Biochemist: A phenylalanine stands out on one strand of the target, lying against the first helix of our minibinder. The target is a DOMON-like domain-containing protein from Sphingomonadaceae.

Target sequence: MRLNLQSHPVTPVTAIDKITVEWSMSETGTIWLRYHAEGNVEEVSLPVDLDQSRRMDGLWQNTCFELFLGEPGAERYCEFNFSPSGNWAAYIFDRYRDGMGQLPMSEAPEIYMDFSDTHMALEATLQLPDIWMANELDAGLSAVIETQDGAKSLWALAHPAARPDFHHRDGFTLKMEAAER

Starting binder: RSPDDKRIELILKLLEVAYRQGKAAGIIAEMTIHQLEKIIALVENMENPSETQKKLLEMFKKQLKIKEAEEAANQ

Here is the predicted structure of the unmutated complex.
């Protein structure tokens, strides 16, 4: 399943022309994501961390790929951040931008990057916590692309608000459910 | 592949982009001797390394010699 992200019209035009996301979810709650960006990768600011991959706050301040998950009809949701550095974050919210806490994870997401002059891809594989093992989840997919000049374009499946807002529940337009095979 | 090997592979990919951006030298200066040895081995075992990878390899080897000299001078 391949989806297009849309840049928010109030954010700068950047070196990246197109972002697509492929995804799958297993019956055991394993989510696989591949964010694929096309454009001039040389102009993208990529965070580099030489230390072993770890949970880290503030990843969205630089180039970063994100997944939001909410149960249909519930106010609570979680947010995952995947950095090109290999670092990651997982948060839970009681409601829109409120009640924020760390989402316990049994294991770190696996993050893999591929690059060329004209493409960059981030793959993330993660195991959902048992409390999120619902039949169907509402998902938001988004990206922050920072260029070398410090400008940021904000990409998402949908932009329901006049300002960029990845937490807006109307932007969780993907219905994620386990693939039958 | 071990987690350490996957980490070294990621660092090389990021350095290839950083090299074209003029940022690679600063990152390489922060690498440990272990990381430099692993990344050198990775590139040297490549069948057809790119020109950027060849340039980075030269930089890794230079930095390794610097780090080894610093270690010898300190202890």
């Amino acid at each position: 399943m391949r989806l297009n992200l849309q840049s928010h019209p109030v954010t700068p035009v950047t070196a990246i022309d197109k972002i697509t996301v492929e995804w799958s979810m297993s019956e055991t709650g394993t989510i696989w994501l591949r964010y694929h960006a096309e454009g001039n990768v040389e102009e993208v600011s990529l965070p580099v961390d030489l230390d072993q991959s770890r949970r880290m706050d503030g990843l969205w301040q630089n180039t970063c790929f994100e997944l939001f998950l909410g149960e249909p009809g519930a106010e609570r949701y979680c947010e995952f951040n995947f950095s090109p550095s290999g670092n990651w974050a997982a948060y839970i919210f009681d409601r829109y931008r409120d009640g924020m806490g760390q989402l316990p994870m049994s294991e770190a997401p696996e993050i893999y990057m591929d690059f060329s002059d004209t493409h960059m891809a981030l793959e993330a594989t993660l195991q959902l916590p048992d409390i999120w093992m619902a039949n169907e989840l509402d998902a938001g997919l988004s990206a922050v692309i920072e260029t070398q000049d410090g400008a940021k374009s904000l990409w998402a499946l949908a932009h329901p608000a006049a300002r960029p807002d990845f937490h807006h529940r109307d932007g969780f337009t993907l219905k994620m459910e386990a693939a039958e095979r | 592949r071990s987690p350490d090997d996957k980490r070294i592979e990621l660092i090389l990919k990021l350095l290839e982009v950083a090299y074209r951006q003029g940022k690679a030298a600063g990152i390489i200066a922060e690498m440990t001797i272990h990381q430099l040895e692993k990344i050198i081995a990775l590139v040297e075992n490549m069948e057809n390394p790119s020109e950027t990878q060849k340039k980075l390899l030269e930089m890794f080897k230079k930095q390794l010699k610097i780090k080894e000299a610093e270690e010898a001078a300190n202890q």

Structural biologist: That is the target's F115. Every structure and binding effect here is computed, not measured.

Biochemist: The first mutant has L to Q at position 10 and Q to Y at position 21. L10 rests on target M113, while Q21 hydrogen-bonds to target Q148 and the backbone of E42 and V44. If I drop it, do I miss a better binder?

Structural biologist: No, predicted binding declines, and no reliable complex emerges. Tyrosine probably cannot reproduce the amide's hydrogen bonds, though either mutation could be responsible.

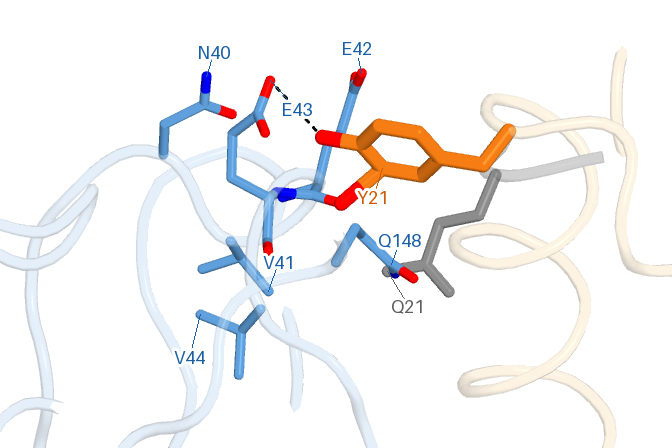
Q to Y at position 21 near target E42, V44 and Q148, with the old side chain gray, the new one orange and target residues blue. In every panel, a dashed line is a polar contact in that particular model; the text goes by what most predictions agree on, which may be fewer bonds.

Biochemist: Take L to M at position 14 with E to F at position 30. L14 nestles against target L46, V48 and F115; E30 only grazes target L50. Is affinity intact?

Structural biologist: No, predicted affinity drops, and the placement is uncertain. Flexible methionine may fill that hydrophobic patch less snugly, but the phenylalanine could also be at fault.

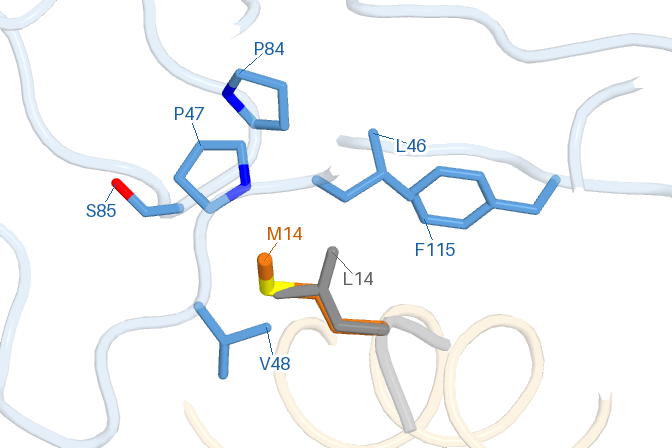
L to M at position 14, beside target L46, V48 and F115.

Biochemist: K65, in the binder's fourth helix, has no lasting target contact. Does K to A at position 65 undermine the working design?

Structural biologist: No, it keeps pace in the predictions. Alanine makes no steady contact either, so the interface presumably loses nothing.

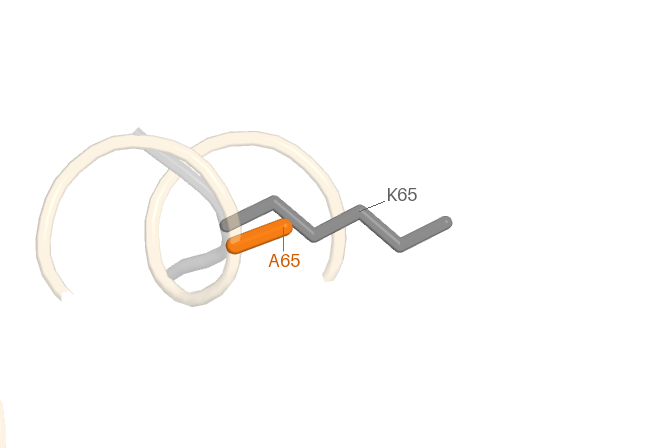
K to A at position 65, with no target residue close enough to draw.

Biochemist: What about I to F at position 27, where the second helix leans on target V48? Would skipping it cost me a better binder?

Structural biologist: No, it is expected to bind less well, with no convincing arrangement. The ring may be too bulky for the space isoleucine fills.

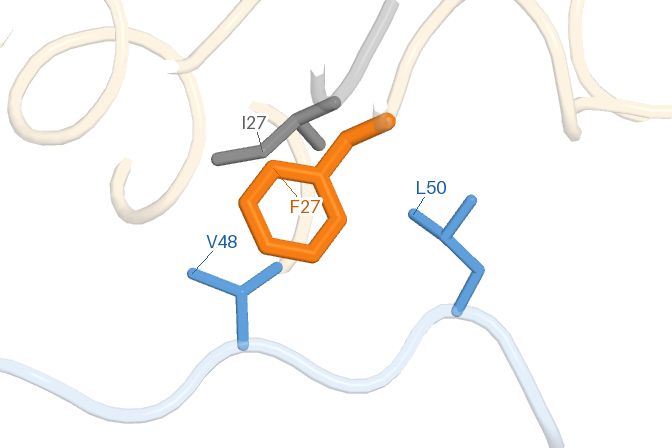
I to F at position 27, near target V48 and L50.

Biochemist: Consider V to S at position 17 with Q to P at position 35. V17 touches target V41, L46 and F115, and Q35 hydrogen-bonds to the target's L50 backbone. Does affinity hold?

Structural biologist: No, computed affinity falls, and the docking is unreliable. Serine offers little hydrophobic surface, while proline lacks the amide and may distort the third helix. Either could account for it.

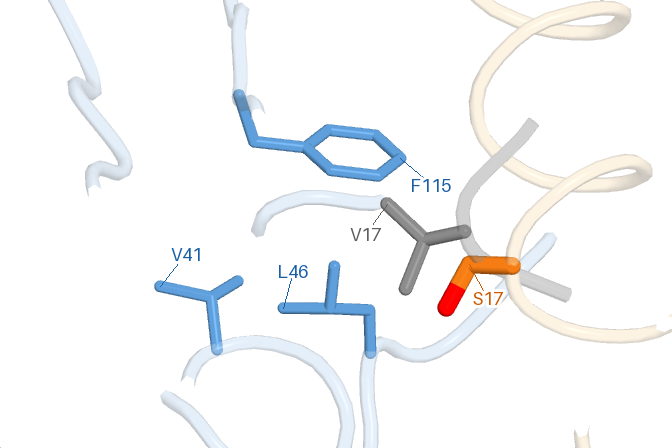
V to S at position 17, facing target V41, L46 and F115.

Biochemist: Now K to R at position 13 and L to R at position 14. K13 lies on target F115 and hydrogen-bonds to Y112 and the M113 backbone; L14 occupies that hydrophobic patch. Does this undercut the working design?

Structural biologist: Yes, predicted binding weakens, without a dependable complex. I suspect the cost of burying a charge at 14, though neither mutation is tested alone.

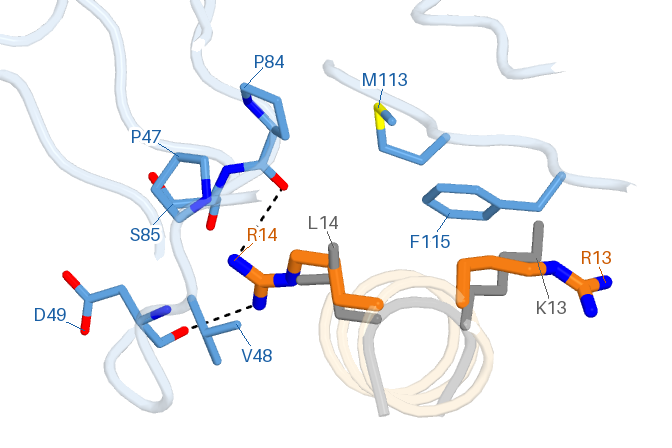
K to R at position 13 and L to R at position 14, near target V48, M113 and F115.

Biochemist: Another mutant has R to Y at position 20 and Q to L at position 21. R20 touches target E42 and forms a salt bridge with D117; Q21 makes those backbone hydrogen bonds. Do I pass up a better binder by leaving it out?

Structural biologist: No, predicted binding is far worse, and no trustworthy placement appears. Losing both the positive charge and the amide plausibly leaves this acidic edge without polar partners.

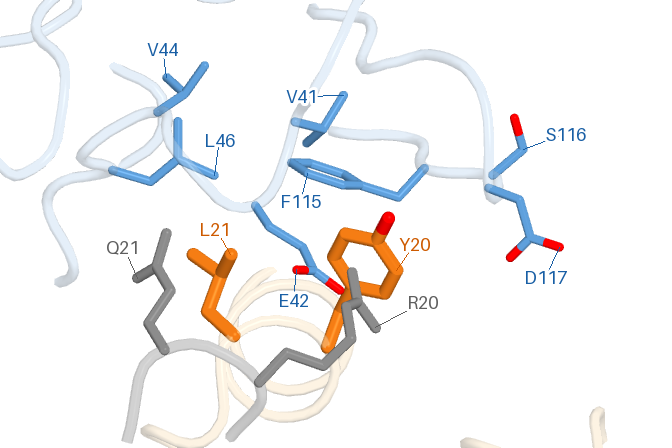
R to Y at position 20 and Q to L at position 21, near target E42, V44 and D117.

Biochemist: Binder K6 forms a salt bridge with target E110. Does K to R at position 6 preserve affinity?

Structural biologist: Yes, modelled affinity is about the same. Arginine finds no steady contact, which suggests that bridge contributes little. We keep K6.

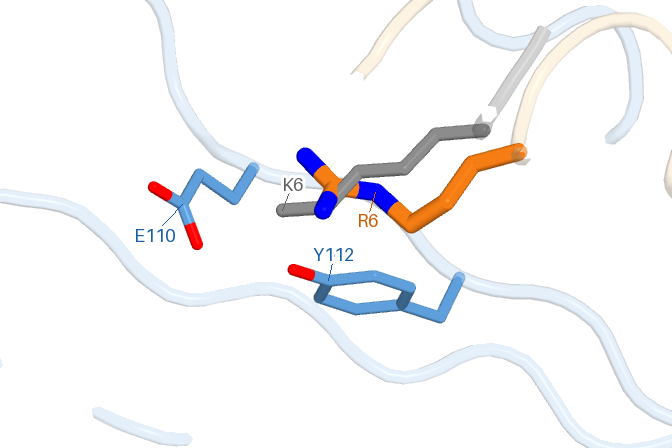
K to R at position 6, near target E110 and Y112.

Biochemist: Take R to M at position 7 with E to Q at position 30. R7 lies against target D51 and hydrogen-bonds to S53 and the backbone of D49, D51 and S85; E30 only skims L50. Does that erode what we have?

Structural biologist: Yes, predicted binding suffers and the orientation is unresolved. Methionine cannot donate those hydrogen bonds, my likeliest explanation, although position 30 changes too.

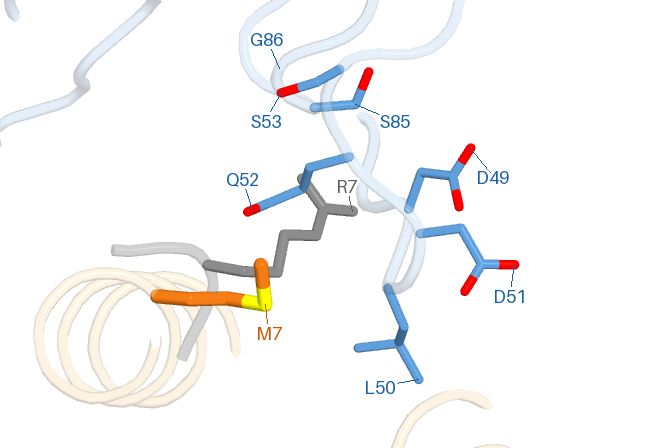
R to M at position 7, near target D49, D51, S53 and S85.

Biochemist: I8, on the first helix, has no stable target contact. If I drop I to M at position 8, do I miss a better binder?

Structural biologist: Yes, keep it; it is predicted to bind better and becomes the working design. Methionine has no stable contact either, so the contacts don't explain the gain.

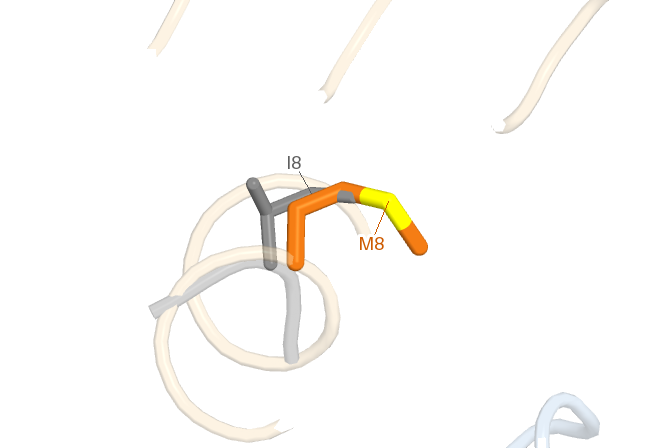
I to M at position 8, with no target residue close enough to draw.

Biochemist: Y19, on the same helix, also lacks a steady contact. Does Y to Q at position 19 leave affinity intact?

Structural biologist: No, computed affinity drops, so Y19 stays. Glutamine gains no contact. Tyrosine might support the binder's own fold, but that is a guess.

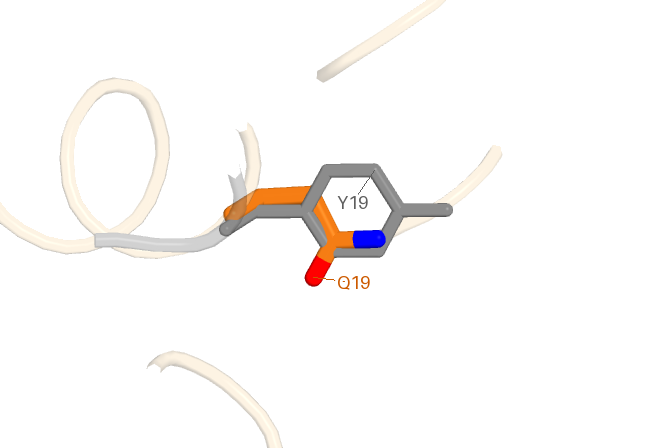
Y to Q at position 19, with no target residue close enough to draw.

Biochemist: Next are L to H at position 10 and A to H at position 18. L10 rests on target M113, and A18 has no regular partner. Does this undermine the working design?

Structural biologist: No, it builds on it in the predictions, and both carry forward. H10 still touches target M113, adds S85 and hydrogen-bonds to the P84 backbone. H18 sits against target L46 and V48 and hydrogen-bonds to the L46 backbone. Histidine likely suits these spots by combining a flat packing surface with polar nitrogens, though I cannot divide the credit.

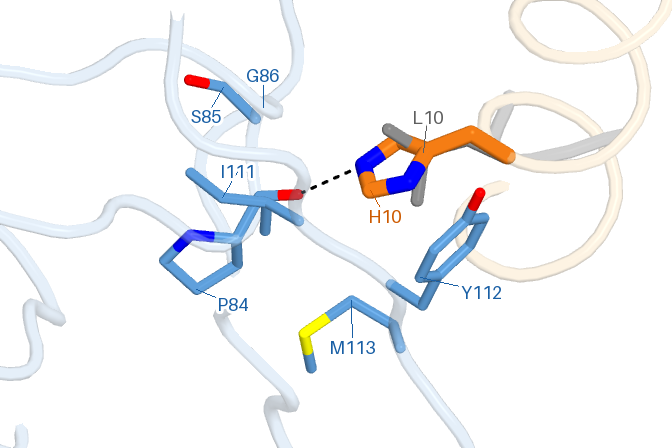
L to H at position 10, near target P84, S85 and M113.

Biochemist: Then H to Y at position 18, which has those contacts with target L46 and V48, plus K to H at position 23, which hydrogen-bonds to target Q148. Would omitting this mutant lose a better binder?

Structural biologist: No, expected binding is much weaker, with no credible complex. Tyrosine may be too long for the backbone bond, or histidine too short to reach Q148.

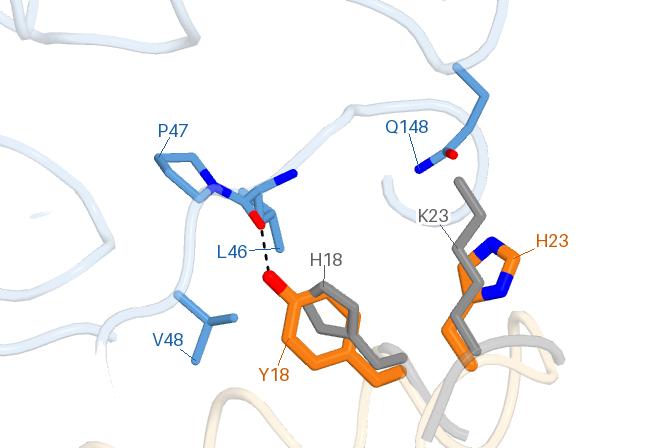
H to Y at position 18 and K to H at position 23, near target L46, V48 and Q148.

Biochemist: R7 still hydrogen-bonds to target S53 and the backbone of D49, D51 and S85. Is affinity unchanged by R to K at position 7?

Structural biologist: No, predicted affinity actually increases, and K7 joins the working design. Lysine keeps the same partners, so the contacts alone don't say why. Its compact charged tip may fit better among the backbone carbonyls, which methionine could not hydrogen-bond to.

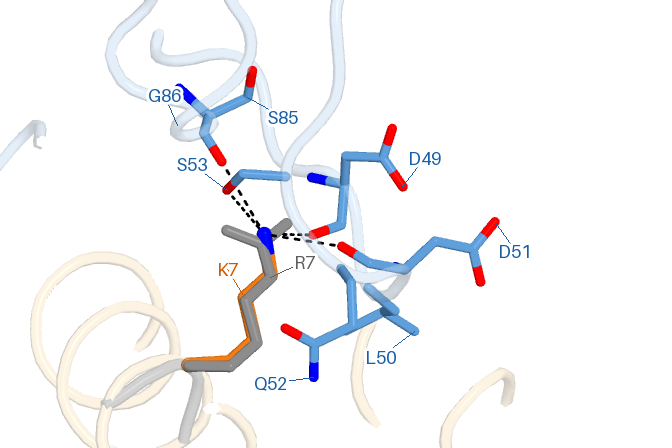
R to K at position 7, near target D49, D51, S53 and S85.

Biochemist: In the working design, R20 lies against target E42. Does R to D at position 20 compromise binding?

Structural biologist: Yes, the predicted loss is large. Aspartate still touches E42, putting like charges together. Binder K7 loses its backbone hydrogen bonds and meets target Q52, while H10 picks up target I111 and Y112. Repulsion may be shifting the whole helix.

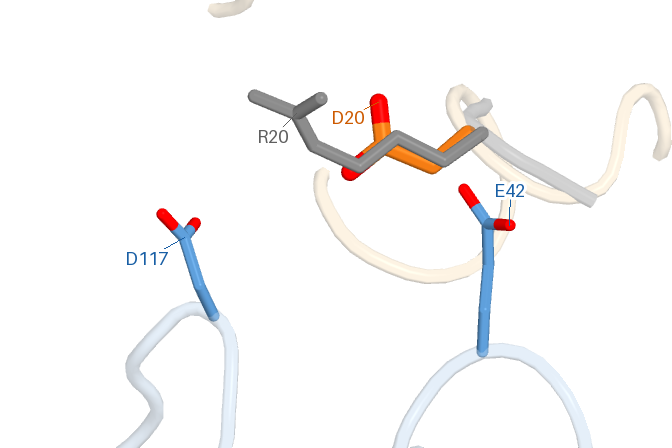
R to D at position 20, near target E42 and D117.

Biochemist: M31, in a binder loop, rests on target L50. If I drop M to Q at position 31, do I miss a better binder?

Structural biologist: No, computed binding declines sharply, and the binder has no reliable placement. Glutamine is similar in length but polar, so it probably covers that leucine poorly.

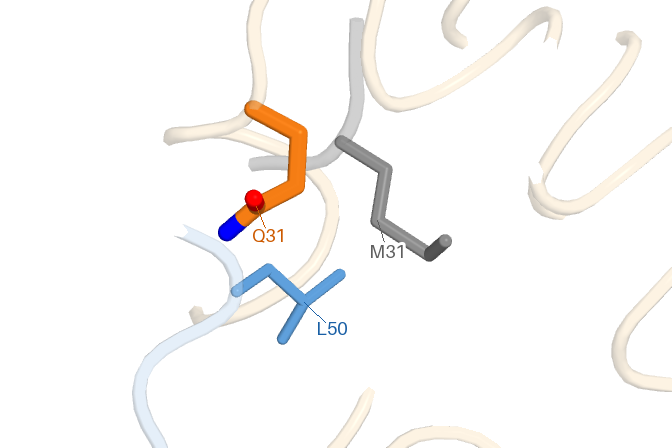
M to Q at position 31, beside target L50.

Biochemist: Which design comes out best overall?

Structural biologist: The one combining R to K at position 7, I to M at position 8, L to H at position 10 and A to H at position 18. It is predicted to bind far better than the start, with a confidently modelled interface.

Final binder: RSPDDKKMEHILKLLEVHYRQGKAAGIIAEMTIHQLEKIIALVENMENPSETQKKLLEMFKKQLKIKEAEEAANQ

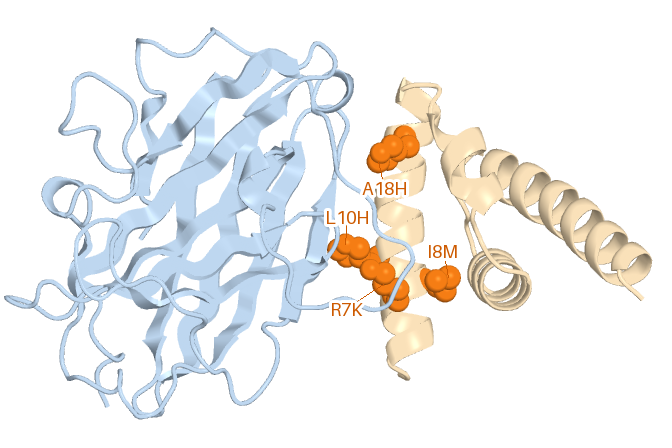
The final complex, with the target pale blue, the binder pale orange and side chains that differ from the start as orange spheres.

Biochemist: So what does this target want?

Structural biologist: The predictions favor a helix with a hydrophobic center and polar anchors. Binder L14 and V17 cover the patch around target L46 and F115, I27 meets V48, and I11 and M31 cover L50. Around them, K7, H10, K13, H18, Q21 and Q35 hydrogen-bond to the target's backbone, while K23 reaches its Q148 and R20 lies by its E42. M8 and Y19 are favored without steady contacts, whereas positions 6 and 65 tolerate the changes tried.

The clearest things to avoid are negative charge at 20, a polar amide at 31 and an aromatic ring at 27. Less certainly, because the evidence comes from paired mutations, the predictions argue against polar or charged residues at 14 and 17, and against giving up the hydrogen bonds at 7, 18 and 21.